Designing a helical minibinder against a PKD domain

The binder covers a largely hydrophobic surface of the target, formed by two loops, the neighbouring strands and the end of the chain. The target is a PKD domain-containing protein from unclassified Gemmatimonadota, possibly just one domain of it, and the binder is a 73-residue helical miniprotein. Every structure and binding effect described here is predicted by computation, not measured.

Target sequence: MTDNQGATNSTSKSVTVNRPPTVNAGPDETVVLGLLYTLSWSFADPDNDAPWSYTIDWGDGSSSTGTKSSQGTFTAGHTYTGILTTRTIRVTVTDSHGASGSDTKVVTLIL

Starting binder: SSEEYRELVRRSFLSSVREAFEDPAARRRAINLAREKPGLFRRLRRRLLAIFADDPEMRRRIDDYFDEIAAEA

This is the structural model for those sequences.
């Protein structure tokens, strides 16, 4: 006789599924005037777990950090002084539960 | 003041210009720019010369660099 005793104390444990934010750093671009660069970026959070913290790594050794109380589209200004070179920007967003998403873009600096 | 702004811009770009003059990847990008977007290449040259308007030695280095690039393109 086979009964279910081998699996009897097996219970499903509910796990709160917290999905990380989805981040969009924008498309790669060639920037003519890096001294007055403006990044357009966005994030969305399937679970709307406000507030969020963010980090923008500018790819030149500097970064910007802060918090957002709503998801959506944002801008951030930065001064680049590299010419004829590339920088990789990484934007990271962390929700109130500690789950993080990120995205990168490459900017080619002409001036 | 406009003088303070110009000096800030000049200092911000001085090391970057020197690095670009030494960087083979930057040189390749400049050649490609001259070939594919010559208007932007001329604009870049003009803006660098303007940043260093009060520095005759740097203006000469910029002109020499851009003349070399144009000849190679």
């Amino acid at each position: 006789m086979t009964d279910n005793q081998g699996a009897t104390n097996s219970t499903s444990k509910s796990v709160t599924v917290n999905r990380p934010p989805t981040v969009n750093a924008g498309p790669d671009e060639t920037v003519v005037l890096g001294l007055l660069y403006t990044l357009s970026w966005s994030f969305a959070d399937p679970d709307n777990d406000a507030p969020w913290s963010y980090t923008i790594d500018w790819g030149d050794g500097s970064s910007s950090t802060g918090t957002k109380s709503s998801q959506g589209t944002f801008t951030a200004g930065h001064t680049y002084t590299g010419i004829l070179t590339t920088r990789t920007i990484r934007v990271t967003v962390t929700d109130s539960h500690g789950a993080s998403g990120s995205d990168t873009k490459v900017v080619t600096l002409i001036l | 003041s406009s003088e303070e702004y110009r000096e800030l811009v000049r200092r911000s770009f001085l090391s970057s210009v020197r690095e670009a003059f030494e960087d083979p990847a930057a040189r390749r990008r400049a050649i490609n720019l001259a070939r594919e977007k010559p208007g932007l290449f001329r604009r870049l040259r003009r803006r660098l010369l303007a940043i260093f308007a009060d520095d005759p030695e740097m203006r000469r280095r910029i002109d020499d660099y851009f003349d070399e690039i144009a000849a190679e393109a």

At the outset, binder helix 1 lies against the target's Thr81 and Ile83, helix 2 against Leu84 and Thr85, and helix 3 against Ile110 and the terminal Leu111. Each round edits the parent, meaning the best design so far. Edited residues always belong to the binder.

Round 1. Arg29His/Leu44Gly/Arg47Lys scores level with the parent, which is kept. The pose shifts, and His29 in helix 2 hydrogen-bonds to target Thr86, whereas arginine bonded to the Leu84 backbone. In helix 3, Gly44 gives up most of leucine's packing, while Lys47 adds a hydrogen bond to the backbone of target Leu111. Gains and losses may cancel.

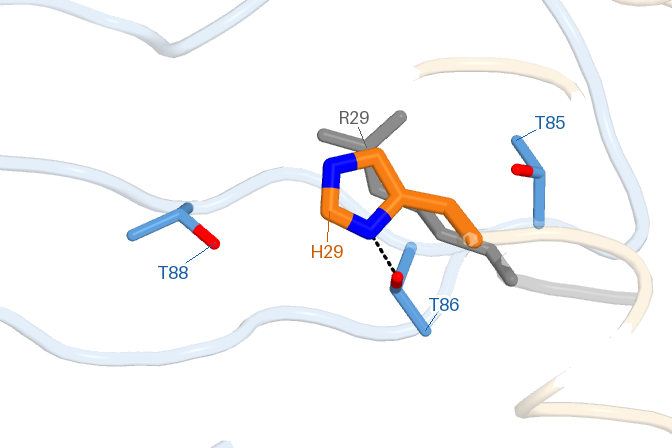
Arg29His near target Thr85, Thr86 and Thr88, with the old binder laid onto the new pose (old side chain gray, new orange, target residues blue). Dashes in these pictures mark polar contacts in a single prediction; a bond that most other predictions lack is treated as absent in the text.

Round 2. Ser16Leu/Arg29Phe/Arg43Ile is a far poorer predicted binder, and the complex cannot be modelled reliably. In the parent, Ser16 of helix 1 and Arg29 hydrogen-bond to the target backbone at Thr81 and Leu84, while Arg43 only grazes target Val32. Hydrophobic side chains cannot make those bonds, a plausible cost.

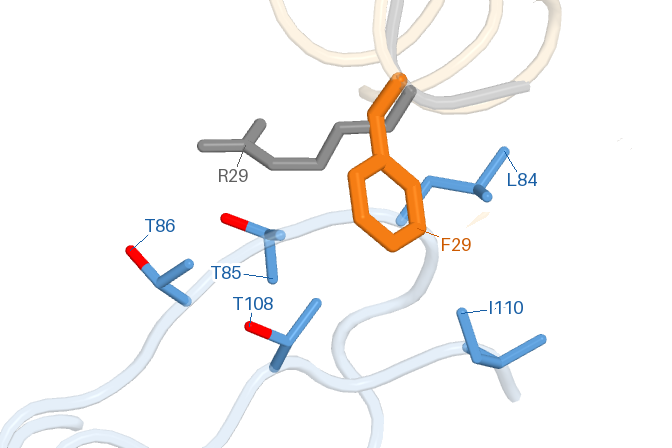
Arg29Phe near target Leu84, Thr85, Thr86, Thr108 and Ile110, laid onto the parent's pose.

Round 3. Ala20Met/Ala30Gly/Leu44Gln is predicted to boost binding and becomes the parent. Gln44 preserves packing on target Leu84, Ile110 and Leu111, and its amide adds a bond to the Leu111 backbone. Met20 loses alanine's contact with target Ile83, and Gly30 only brushes Leu84. The pose also shifts, bringing binder Ser16 into a bond with the Ile83 backbone, so no single edit can be credited.

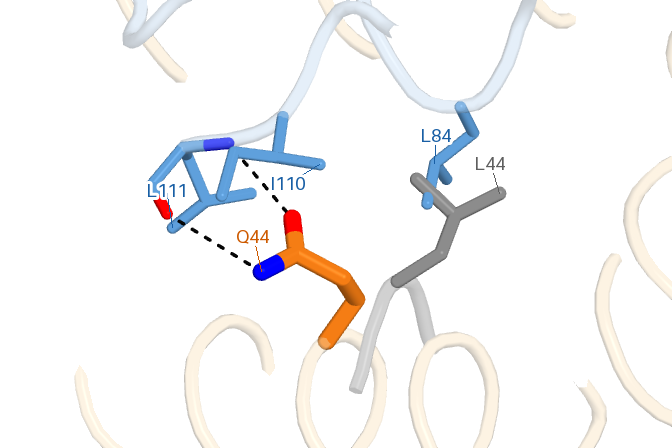
Leu44Gln near target Leu84, Ile110 and Leu111, with the old binder laid onto the new pose.

Round 4. Tyr5Phe/Gly30Val/Gln44Glu scores far below the parent and yields no dependable pose. Glutamate lacks the amide donor with which Gln44 can bond to target Leu111, and it brings charge to a hydrophobic patch. Branched Val30 may also crowd target Leu84. Tyr5, early in helix 1, has only faint contacts in this parent.

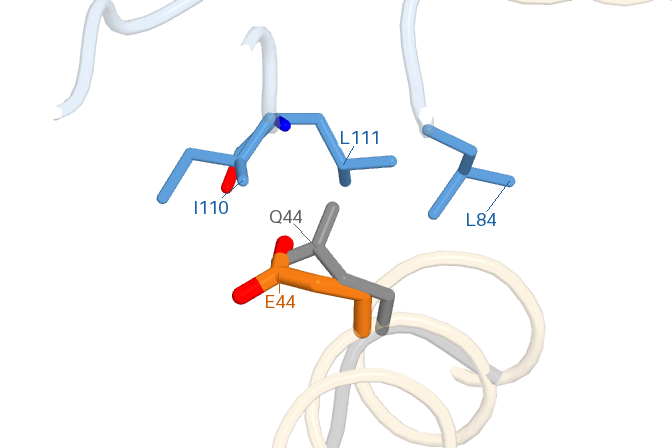
Gln44Glu near target Leu84, Ile110 and Leu111, laid onto the parent's pose.

Round 5. Gly30Ala alone is computed to be favorable and is carried forward. Both residues make only light contact with target Leu84, so the contacts do not explain the gain. Alanine favors helices more than glycine does and may steady helix 2.

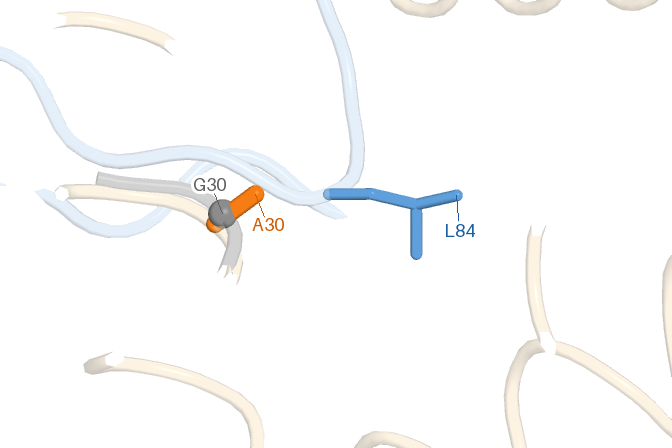
Gly30Ala beside target Leu84.

Round 6. Leu33Ile/Arg47Lys/Tyr65Phe gives a better predicted binder, the next parent. Binder Ile33, in helix 2, keeps packing on target Leu84 and Thr85 but leaves Thr108, which now hydrogen-bonds to binder Lys37. Lys47 holds target Leu111 as arginine did. Phe65, in helix 4, still meets Leu84, and shedding the hydroxyl may suit that nonpolar neighbour. Binder Arg29 also gains a bond to target Thr85. The individual contributions cannot be separated.

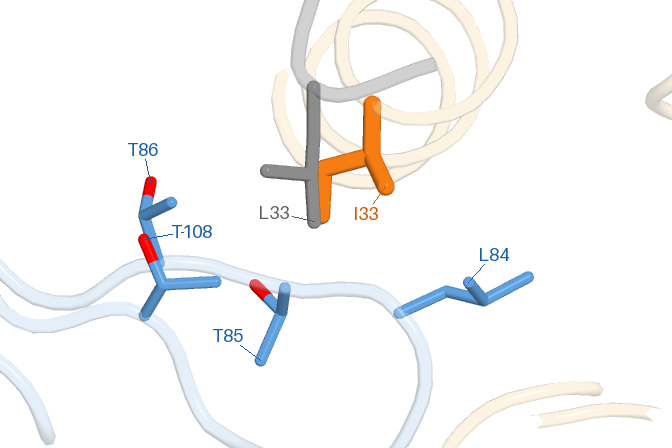
Leu33Ile near target Leu84, Thr85, Thr86 and Thr108.

Round 7. Ser12Phe/Ser16Asp/Met20Val is predicted to diminish binding sharply, leaving the binder's placement uncertain. Both serines sit against target Ile83, and Met20 touches Leu84. Phenylalanine may be too bulky for this close approach, and aspartate cannot ordinarily donate a hydrogen bond to the Ile83 backbone as serine can.

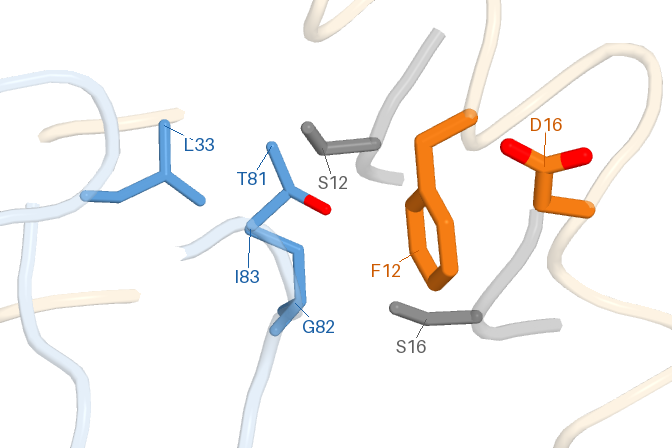
Ser12Phe and Ser16Asp near target Leu33, Thr81, Gly82 and Ile83, laid onto the parent's pose.

Round 8. With Phe41Tyr, the design scores far below the parent. This helix 3 ring packs on target Leu84 either way. Elsewhere, binder Ser16 loses its packing on target Ile83 and binder Lys37 its bond to Thr108, though binder Glu19 gains a salt bridge to Arg87. Since only a hydroxyl is added, the likely inference is that this site accommodates the polar group poorly.

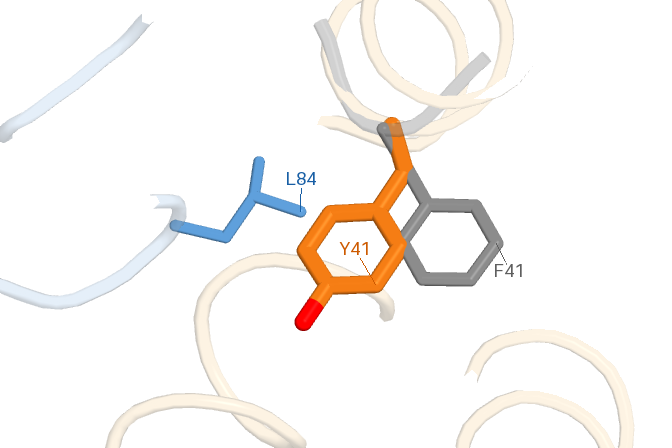
Phe41Tyr beside target Leu84.

Round 9. Leu8Ile/Met20Ala/Gln44Leu scores above the parent and replaces it. Leu44 trades the backbone bond for nonpolar packing on target Leu111 and still meets Ile110. In helix 1, Ile8 sits more loosely against target Leu33, and Ala20 makes no lasting contact. Binder Tyr5 and Ser12 gain bonds to the target backbone at Leu33 and Gly82, and binder Ile51 reaches Leu111. The benefit may lie in this overall reseating.

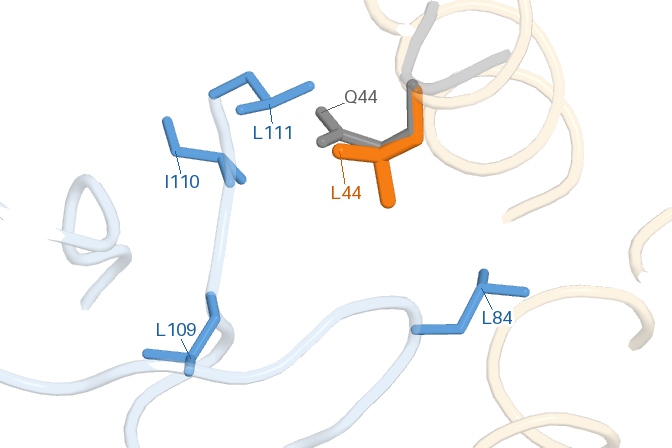
Gln44Leu near target Leu84, Leu109, Ile110 and Leu111.

Round 10. Ile8Arg/Glu19Asp/Ile51Gln is computed to be strongly unfavorable. Arg8 gains a bond to the backbone of target Gly34, but binder Ser12 loses its bond to Gly82, and polar Gln51 abandons isoleucine's packing on Leu111. Position 19 has no stable contact before or after. The new bond apparently cannot offset the losses.

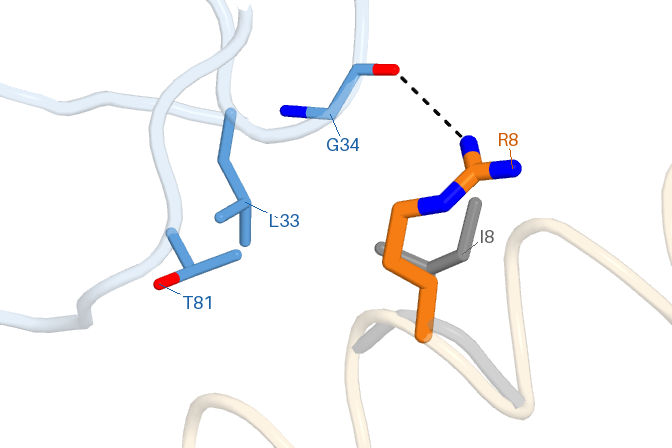
Ile8Arg near target Leu33, Gly34 and Thr81.

Round 11. Ile8Glu/Phe65Gly/Phe66Asp makes a much poorer predicted binder, with no trustworthy pose. Ile8 only skims the target, but both helix 4 phenylalanines pack on target Leu84, and Phe66 also on Ile83. Glycine and aspartate remove that hydrophobic cover and may weaken the binder's own core.

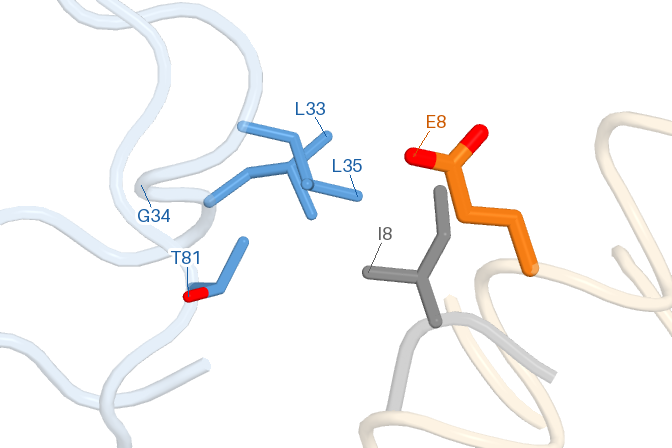
Ile8Glu near target Leu33, Gly34, Leu35 and Thr81.

Round 12. Arg29Asp/Lys47Ile/Leu48Ile falls far below the parent in score, and no convincing complex emerges. Arg29 lies near the like charge of target Arg87, so aspartate might seem attractive, but it is probably too short to keep the bonds to Thr85 and the Thr86 backbone. Ile47 cannot make lysine's bond to target Leu111, and branching at position 48 may upset packing on Ile83 and Leu111.

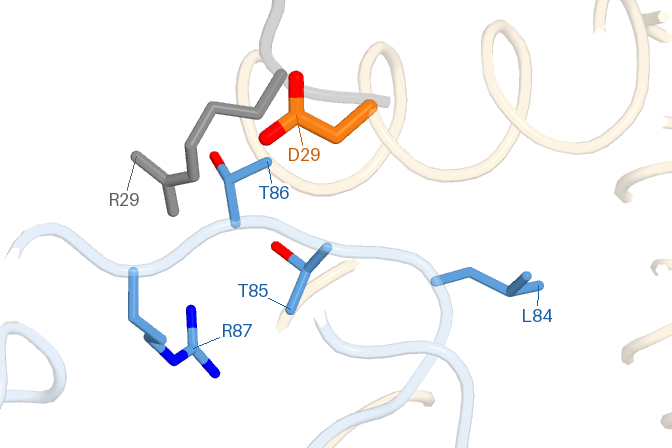
Arg29Asp near target Leu84, Thr85, Thr86 and Arg87.

Round 13. Tyr5Phe/Ala25Glu/Ile33Leu is predicted to diminish binding greatly. Without its hydroxyl, Phe5 loses the backbone bond and packing at target Leu33. Binder Leu33 keeps target Leu84 but swaps Thr85 for Thr108, while binder Lys37 loses its bond there. Position 25 stays off the interface, making the other edits likelier causes.

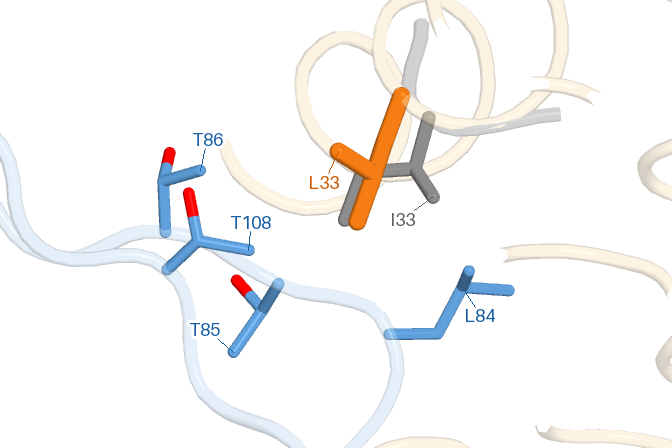
Ile33Leu near target Leu84, Thr85, Thr86 and Thr108.

Round 14. Tyr5Leu/Ser16Ile/Ile51Pro is computed to be highly unfavorable, and its binding mode is unresolved. The first two edits remove the hydroxyls that bond to the target backbone at Leu33 and Ile83. Proline may distort helix 3 where Ile51 meets target Leu111.

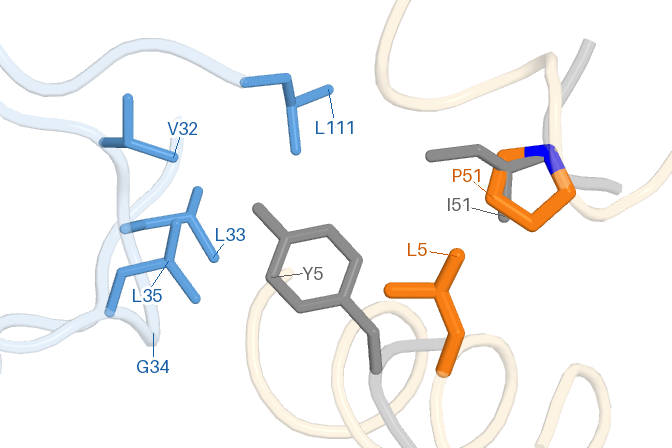
Tyr5Leu and Ile51Pro near target Val32, Leu33, Gly34, Leu35 and Leu111, laid onto the parent's pose.

Round 15. Phe13Tyr/Leu44Asp/Phe65Pro is a poorer predicted binder than the parent. Tyr13 still packs on target Ile83, and Asp44 keeps Ile110 and Leu111 while adding a backbone bond to the latter. Pro65, however, loses target Leu84 and may disrupt helix 4. The binder's Tyr5 bond and Ile51 packing also disappear, so the cause is unclear.

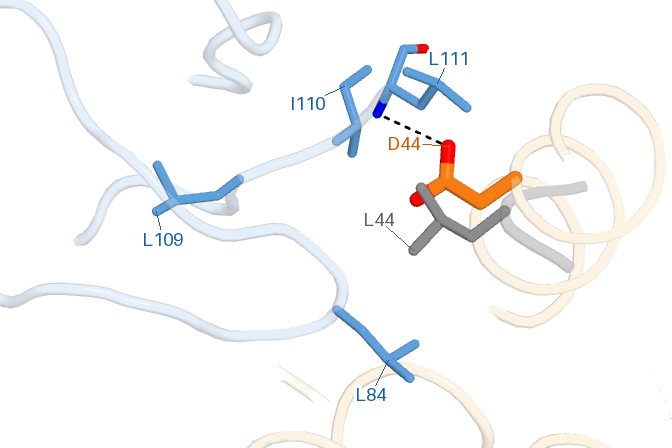
Leu44Asp near target Leu84, Leu109, Ile110 and Leu111.

Round 16. Val9Met/Arg29Gly/Phe41Ile scores far below the parent, with no credible placement on the target. Gly29 has no side chain to bond to target Thr85 and Thr86, Ile41 removes a ring from beside Leu84, and Met9 lengthens a side chain already touching Leu111. Any of these could contribute.

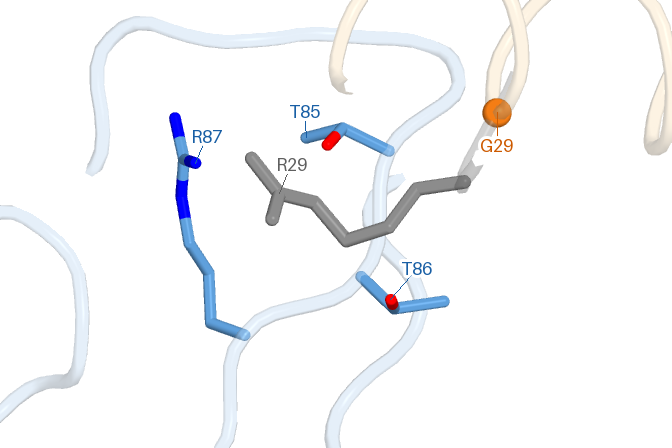
Arg29Gly near target Thr85, Thr86 and Arg87.

The best design overall comes from round 9. It is a far better predicted binder than the start, with a confidently modelled interface. Positions 20, 30 and 44 have returned to their original residues, so the net change is Leu8Ile/Leu33Ile/Arg47Lys/Tyr65Phe.

Final binder: SSEEYREIVRRSFLSSVREAFEDPAARRRAINIAREKPGLFRRLRRKLLAIFADDPEMRRRIDDFFDEIAAEA

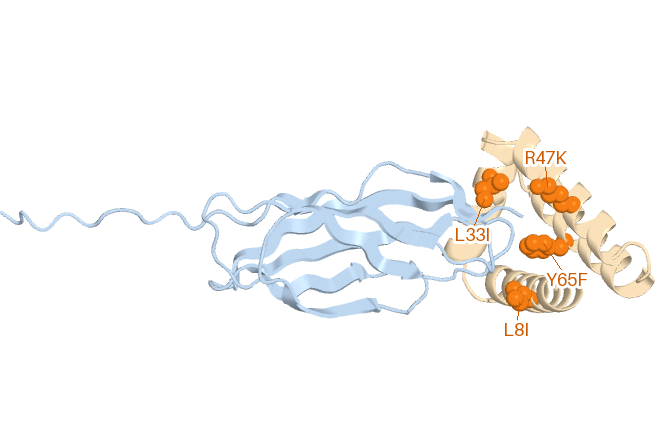
The final complex, target pale blue and binder pale orange, with side chains that differ from the start as orange spheres.

The predictions favor a hydrophobic enclosure for the target's Ile83, Leu84 and Leu111. Binder Phe13, Leu48 and Phe66 cover Ile83, while Ala30, Ile33, Phe41, Phe65 and Phe66 surround Leu84. Val9, Leu44, Leu48 and Ile51 pack on Leu111, although position 44 also accepts glutamine.

Around this core, they favor hydrogen-bonding side chains, mostly directed at the target backbone: binder Tyr5 to target Leu33, small Ser12 and Ser16 to Gly82 and Ile83, Arg29 to Thr85 and Thr86, Lys37 to Thr108, and Lys47 to Leu111.

The clearest things to avoid, each tested alone, are tyrosine at binder position 41 and glycine at 30. Grouped edits also argue, less firmly, against stripping the hydroxyl from Tyr5, enlarging the serines, putting acids against the hydrophobic patch or introducing proline into the helices.